The starting design is a 77-residue helical minibinder set against the cellobiose-specific IIB component of a PTS system from Bacillota. All structures and outcomes here are computed from modelled interfaces, not measured.

Target sequence: MNNQKEYTILLICSAGVSTGIIVKQMQHIADQRGLHAHIYSAPALLAEQIIQTQKLDALLIGPQSEYEINRLKDYLQVKAIPYTLIKKEDYETINGNAILDEAIELISNSN

Starting binder sequence: NRRRRRKLREVREQWKSFAEEDPGWQPLYDIALFVVRGGTRAAYDEGIRRAERAMAKAAPQYRISYAALILLLKQAR

A model of the two together, with the target as the first chain:
């Protein structure tokens, strides 16, 4: 337990749907599980700047922002940051538990 | 500078929309709106100070967005 890894996870979206509520749920669930996770939300328009300046272990992309992958892919590849599109059903139902599982699986598969 | 000021206007609009559903975004919108309306270097400098103060008090999930706003304001100044 001495060198516990801290996960930094970013959710982005470009539409009016707020990821803040989802992130709040995800953070609460991570705390309950004993995961050392820092979960953030941001507008997609700021994503490349954040990718270039901040440590990220995973990027989760809102389903309405799928086209952002084309713009962000090269930045993410250079930084070796795994990314995925959030499942539409989980996003629309504000299912923080499922979305956290998606993030953890993503990070686990990239290691 | 002009491209970055346009980006600030676009991000402001996204935060307006976000804040309608989650008030945690409201201070980011308010700061961006203040800076855009002012348009001067002094307004940008005050916007940076406001963003720094707000970031120190913000809930953790928004802090990365405050850091990004501060950098954008410095670049657009």
């Amino acid at each position: 337990m001495n060198n516990q890894k801290e996960y930094t996870i970013l959710l982005i979206c470009s539409a009016g749907v707020s990821t803040g509520i989802i992130v709040k749920q995800m953070q609460h669930i991570a705390d309950q599980r004993g995961l050392h996770a820092h979960i953030y939300s941001a507008p997609a328009l700021l994503a490349e700047q954040i990718i270039q300046t901040q440590k990220l272990d995973a990027l989760l992309i809102g389903p309405q922002s799928e086209y952002e992958i084309n713009r962000l892919k090269d930045y993410l590849q250079v930084k070796a940051i795994p990314y995925t599109l959030i499942k539409k059903e989980d996003y629309e139902t504000i299912n923080g538990n499922a979305i956290l599982d998606e993030a953890i699986e993503l990070i686990s598969n990239s290691n | 500078n002009r491209r970055r000021r346009r980006k600030l206007r676009e991000v402001r609009e996204q935060w307006k929309s976000f804040a309608e559903e989650d008030p945690g975004w409201q201070p980011l919108y308010d700061i961006a709106l203040f800076v855009v309306r002012g348009g001067t270097r002094a307004a940008y400098d005050e916007g940076i100070r406001r963003a720094e103060r707000a970031m120190a008090k913000a809930a953790p999930q928004y802090r990365i967005s405050y850091a990004a706003l501060i950098l954008l304001l410095k670049q657009a100044r």

On the binder's first helix, Lys7 forms a salt bridge with target Glu48, while Val11, Gln14, Trp15 and Phe18 cover the target's Leu45, Leu46, Pro43 and the loop around Ala15. On its fourth helix, Ile64, Ser65, Ala68 and Leu71 lie along target Tyr40, Ser41 and the helix bearing Gln49 and Ile50. Each variant is built on the best design so far, the incumbent, and compared with it.

Once glutamate 10 is changed to leucine, the predicted interaction strengthens. The glutamate only grazes target Leu45, whereas the leucine packs against it, plausibly because a nonpolar neighbour suits that side chain better than a charge does. This variant becomes the incumbent.

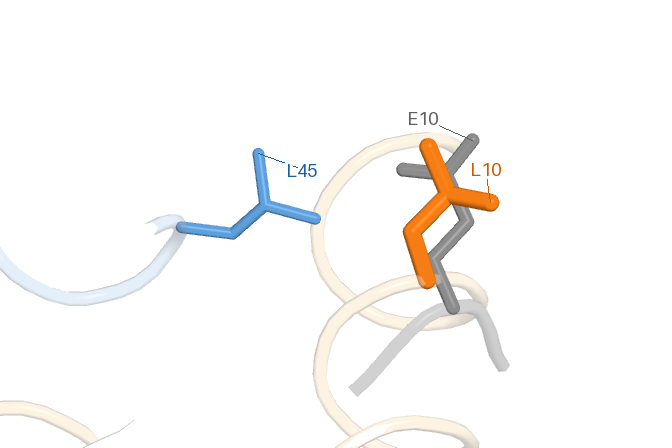
Glutamate 10 to leucine beside target Leu45, with the old side chain gray, the new one orange and target residues blue. In every panel, a dashed line is a polar contact in that particular model; a bond that most other predictions lack is treated as absent in the text.

The variant with arginine 4 to methionine and serine 65 to asparagine is seemingly a stronger binder in the model. Met4 gains only a glancing contact with target Gln49. Where Ser65 sits loosely in the incumbent, Asn65 hydrogen bonds to the backbone of target Ser41 and packs on Ala42. The longer polar side chain looks the likelier contributor, though neither change is tested alone. Both are kept.

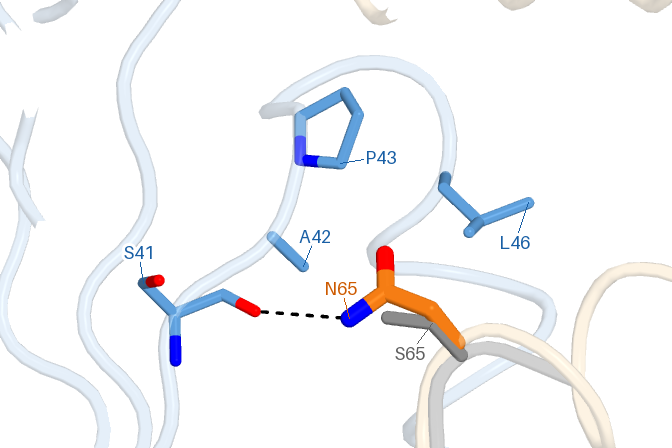
Serine 65 to asparagine, with target Ser41, Ala42, Pro43 and Leu46.

Changing glutamine 14 to aspartate and alanine 67 to leucine gives a variant predicted to bind about as strongly. Asp14 trades backbone hydrogen bonds to target Ser14 and Leu45 for one to Ala15, and still lies against Pro43. Leu67, like the alanine, scarcely reaches target Thr53. The incumbent stays.

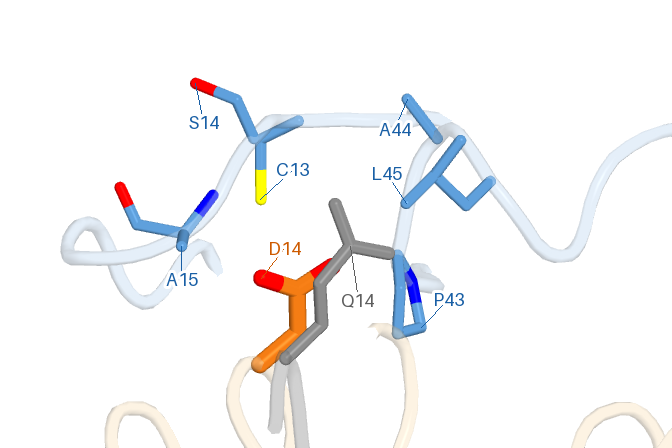
Glutamine 14 to aspartate, with target Ser14, Ala15, Pro43 and Leu45.

The binder with proline 60 to asparagine and alanine 68 to glycine roughly matches the incumbent in predicted affinity. Asn60 adds a hydrogen bond to target Tyr40, while Gly68 lacks the methyl group that packs on target Leu46, Gln49 and Ile50. A gain may be offsetting a loss, and neither substitution is kept.

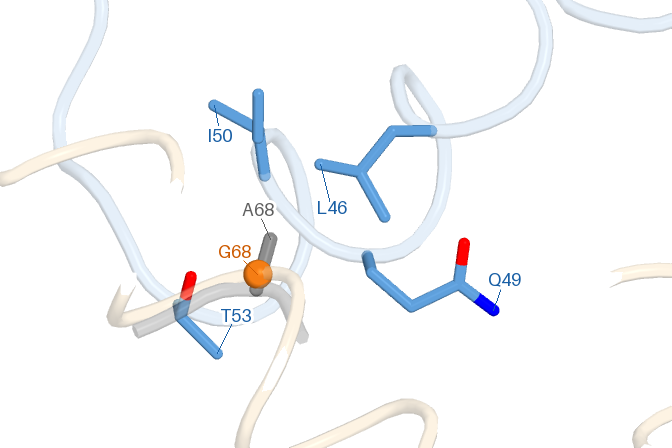
Alanine 68 to glycine, with target Leu46, Gln49, Ile50 and Thr53.

With isoleucine 64 to glutamate and alanine 68 to phenylalanine, the modelled complex seems far more loosely bound. Glu64 hydrogen bonds to target His38 but leaves Ile50 and Gln54. Phe68 keeps the alanine's partners and adds target Gln54, yet the binder's first helix loses packing at Leu10, Trp15 and Phe18. The ring may wedge the proteins apart, though the new charge could also be costly.

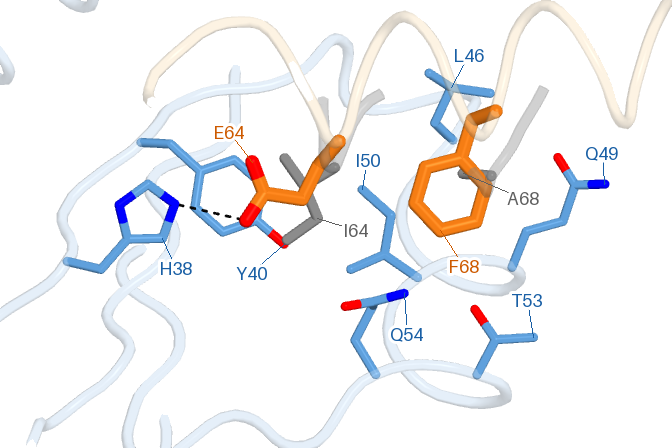
Isoleucine 64 to glutamate and alanine 68 to phenylalanine, with target His38, Tyr40, Leu46, Ile50 and Gln54.

The variant carrying glutamine 61 to arginine and alanine 68 to serine is expected to bind much less avidly than the incumbent. Arg61 reaches target Val23 and Lys24, bringing two positive charges together. Ser68 puts a hydroxyl in a largely nonpolar spot and no longer packs on target Ile50. Binder Lys7 also loses its salt bridge, and either substitution could be responsible.

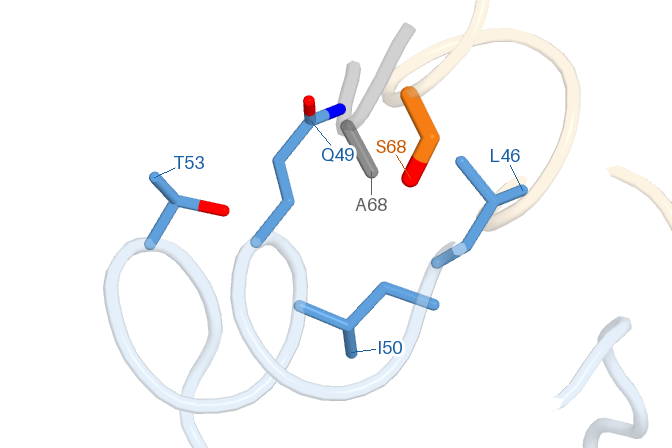
Alanine 68 to serine, with target Leu46, Gln49, Ile50 and Thr53.

Once alanine 68 goes to valine and leucine 72 to phenylalanine, predicted binding weakens. Val68 adds a contact with target Gln54, and Phe72 rests on target Gln49 as the leucine does. Binder Leu10 and Trp15 lose their hold on target Leu45 and Leu46, suggesting that bulk on the fourth helix disturbs the seating of the first.

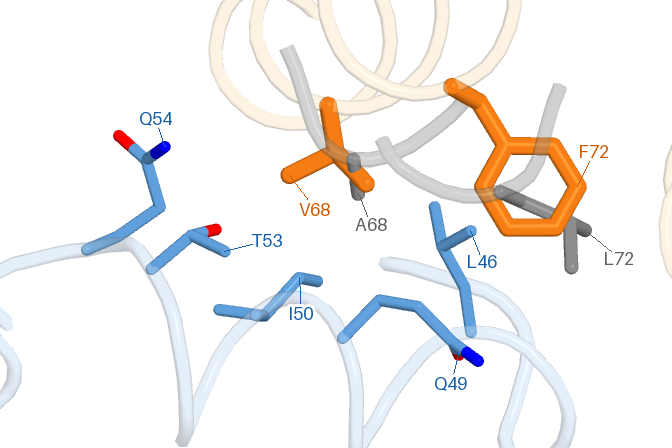
Alanine 68 to valine and leucine 72 to phenylalanine, with target Leu46, Gln49, Ile50 and Gln54.

Modelled with the target, the variant with glutamate 21 to arginine and alanine 68 to glycine appears to be a weaker binder. Arg21, like the glutamate, only skims target Gly16 and Val17. Gly68 again gives up the alanine's packing, this time with no new hydrogen bond from position 60. That may explain the difference from the earlier glycine variant, but the charge reversal cannot be excluded.

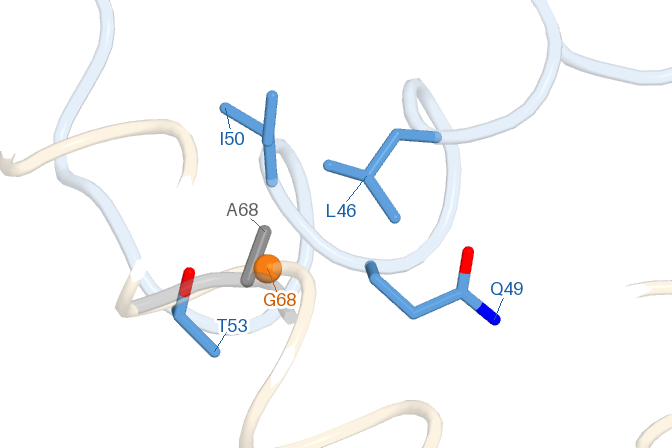
Alanine 68 to glycine, with target Leu46, Gln49, Ile50 and Thr53.

The isoleucine 64 to tyrosine variant is predicted to bind less strongly. The tyrosine still packs on target Tyr40 and Gln54 but loses Ile50, as Glu64 does. A branched aliphatic side chain seems to fit this site better than a long, flat ring with a polar tip.

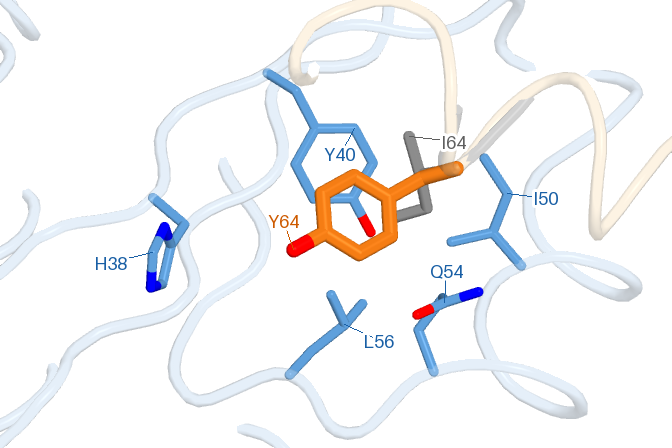
Isoleucine 64 to tyrosine, with target Tyr40, Ile50 and Gln54.

The binder with valine 11 to lysine and tryptophan 25 to leucine falls far short of the incumbent in predicted affinity. Lys11 finds a salt bridge with target Glu68 but abandons Leu46, and binder Leu10 comes off target Leu45. Leu25 loses the tryptophan's faint contacts with target Ser41 and Ala42. A charge on the leucine patch is a plausible cause, though the pairing leaves this unproven.

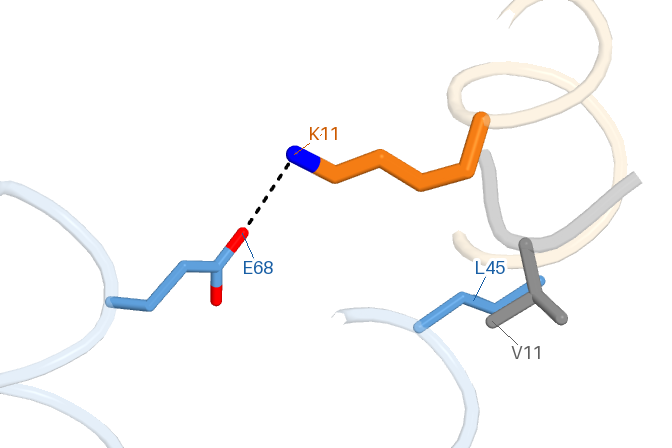
Valine 11 to lysine, with the old binder laid onto the new pose beside target Leu45 and Glu68.

With alanine 68 to leucine alone, the computed complex seems much more loosely bound. The leucine meets the same target residues, Leu46, Gln49 and Ile50, while binder Lys7 and Gln14 each lose a hydrogen bond and binder Leu71 leaves target Gln52. This isolates position 68, which apparently lies too close to the target to accept a large side chain without displacing other contacts.

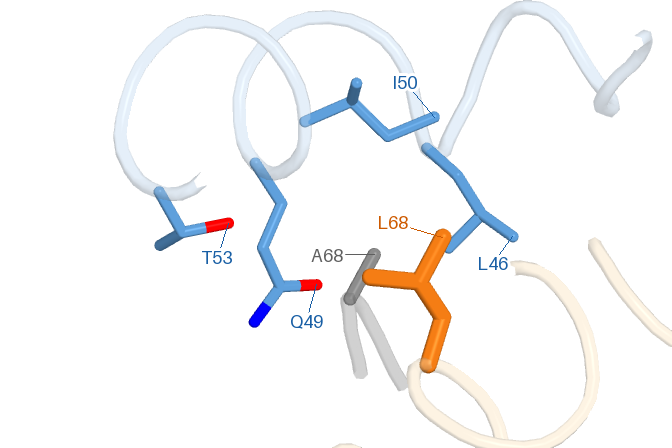
Alanine 68 to leucine, with target Leu46, Gln49, Ile50 and Thr53.

The glutamate 21 to glutamine variant should, by prediction, bind much as the incumbent does. The neutral amide packs more closely on target Val17 and Ser18, but this brings no clear benefit and it is not kept.

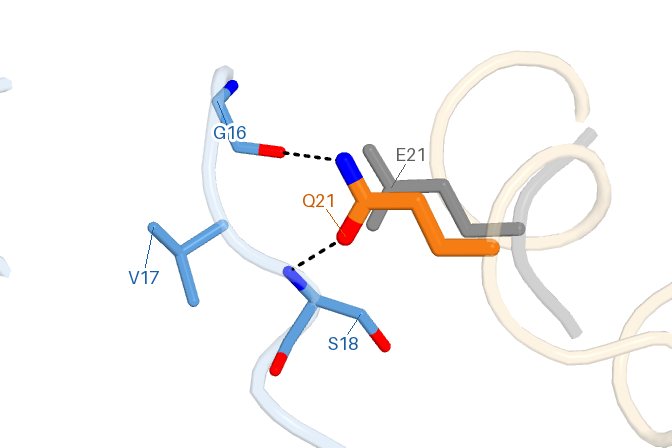
Glutamate 21 to glutamine, with target Gly16, Val17 and Ser18.

Once tryptophan 15 is changed to leucine and tryptophan 25 to phenylalanine, the modelled interaction strengthens. Leu15 keeps target Pro43 but releases Leu46, and Phe25 remains at the fringe near target Ser41. The gains lie nearby: binder Gln14 adds packing on target Ser14 and a hydrogen bond to the Ala44 backbone, and binder Phe18 reaches target Thr19. Smaller side chains may let the first helix settle more closely. The pair enters the incumbent, with their separate contributions unknown.

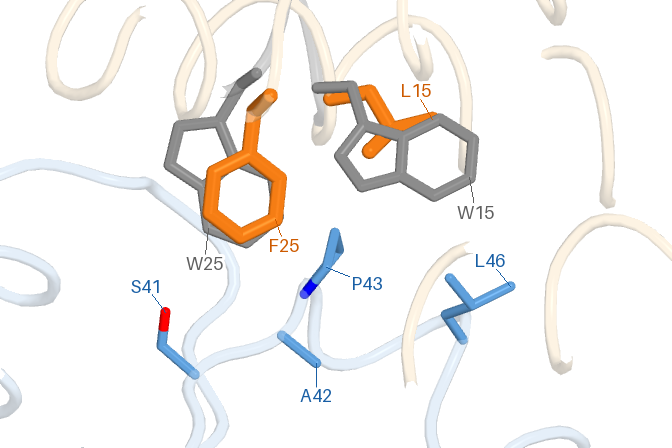
Tryptophan 15 to leucine and tryptophan 25 to phenylalanine, with target Ser41, Ala42, Pro43 and Leu46.

The variant with lysine 7 to valine and alanine 68 to asparagine is seemingly a far weaker binder when modelled. Val7 forfeits the salt bridge to target Glu48 and the hydrogen bonds to Gln49 and the Leu45 backbone. Asn68 hydrogen bonds to target Thr53 but leaves Leu46, and binder Leu71 and Leu72 lose packing. Lost polar contacts and crowding may both contribute.

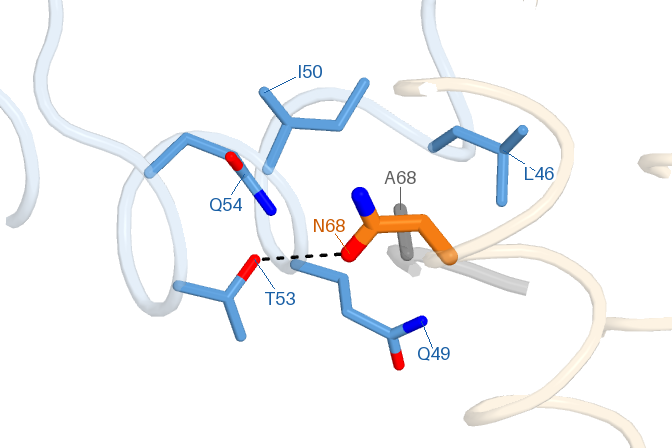
Alanine 68 to asparagine, with target Leu46, Gln49, Ile50 and Thr53.

The glutamate 21 to asparagine variant is expected to bind about as strongly. Both side chains lie against target Gly16 and Val17, so the negative charge appears dispensable. The incumbent is retained.

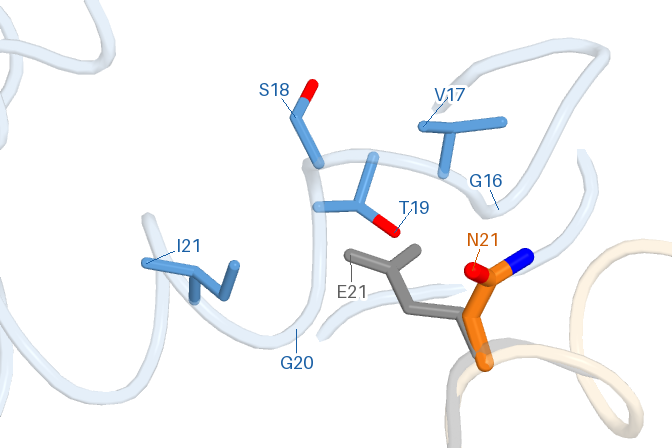
Glutamate 21 to asparagine, with target Gly16, Val17 and Ser18.

The binder with arginine 2 to asparagine is about level with the incumbent in predicted affinity. Neither residue makes lasting contact with the target, and the substitution is not kept.

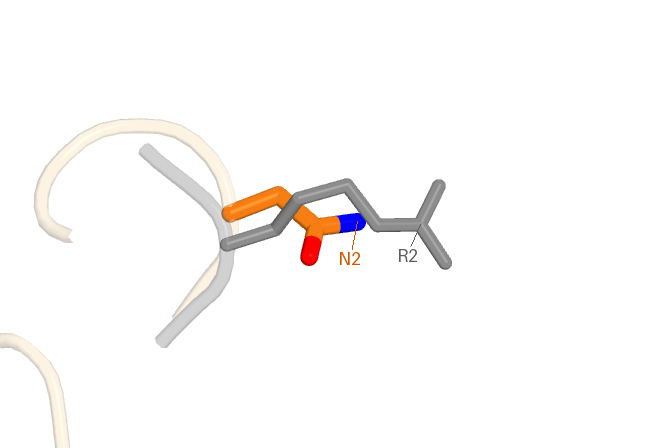
Arginine 2 to asparagine, with no target residue near enough to draw.

The best design overall carries arginine 4 to methionine, glutamate 10 to leucine, tryptophan 15 to leucine, tryptophan 25 to phenylalanine and serine 65 to asparagine. It is predicted to bind far better than the start, through a confidently modelled interface.

Final binder sequence: NRRMRRKLRLVREQLKSFAEEDPGFQPLYDIALFVVRGGTRAAYDEGIRRAERAMAKAAPQYRINYAALILLLKQAR

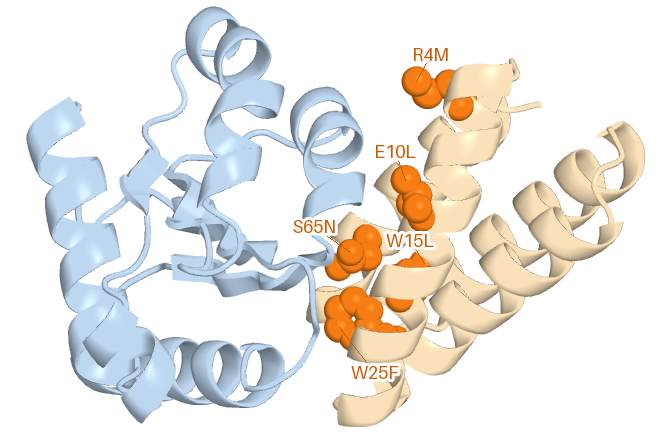
The whole final complex, with the target pale blue, the binder pale orange and side chains that differ from the start as orange spheres.

For this target, the predictions favor nonpolar cover over its Pro43, Leu45 and Leu46, supplied by binder Leu10, Val11, Leu15 and Phe18, with leucine and phenylalanine preferred as a pair to the tryptophans at 15 and 25. Around that patch, the favored design has polar side chains with specific partners: Lys7 for target Glu48 and Gln49, and Gln14 and Asn65 for the target backbone. On the fourth helix, the predictions favor isoleucine at 64 and, most clearly, a small alanine at 68, while position 2 tolerates asparagine and position 21 either amide. They argue against bulk at 68 and tyrosine at 64 and, less certainly because the changes are paired, against polar groups at 68, charges at 11 or 64, removal of Lys7 and a positive charge near target Lys24.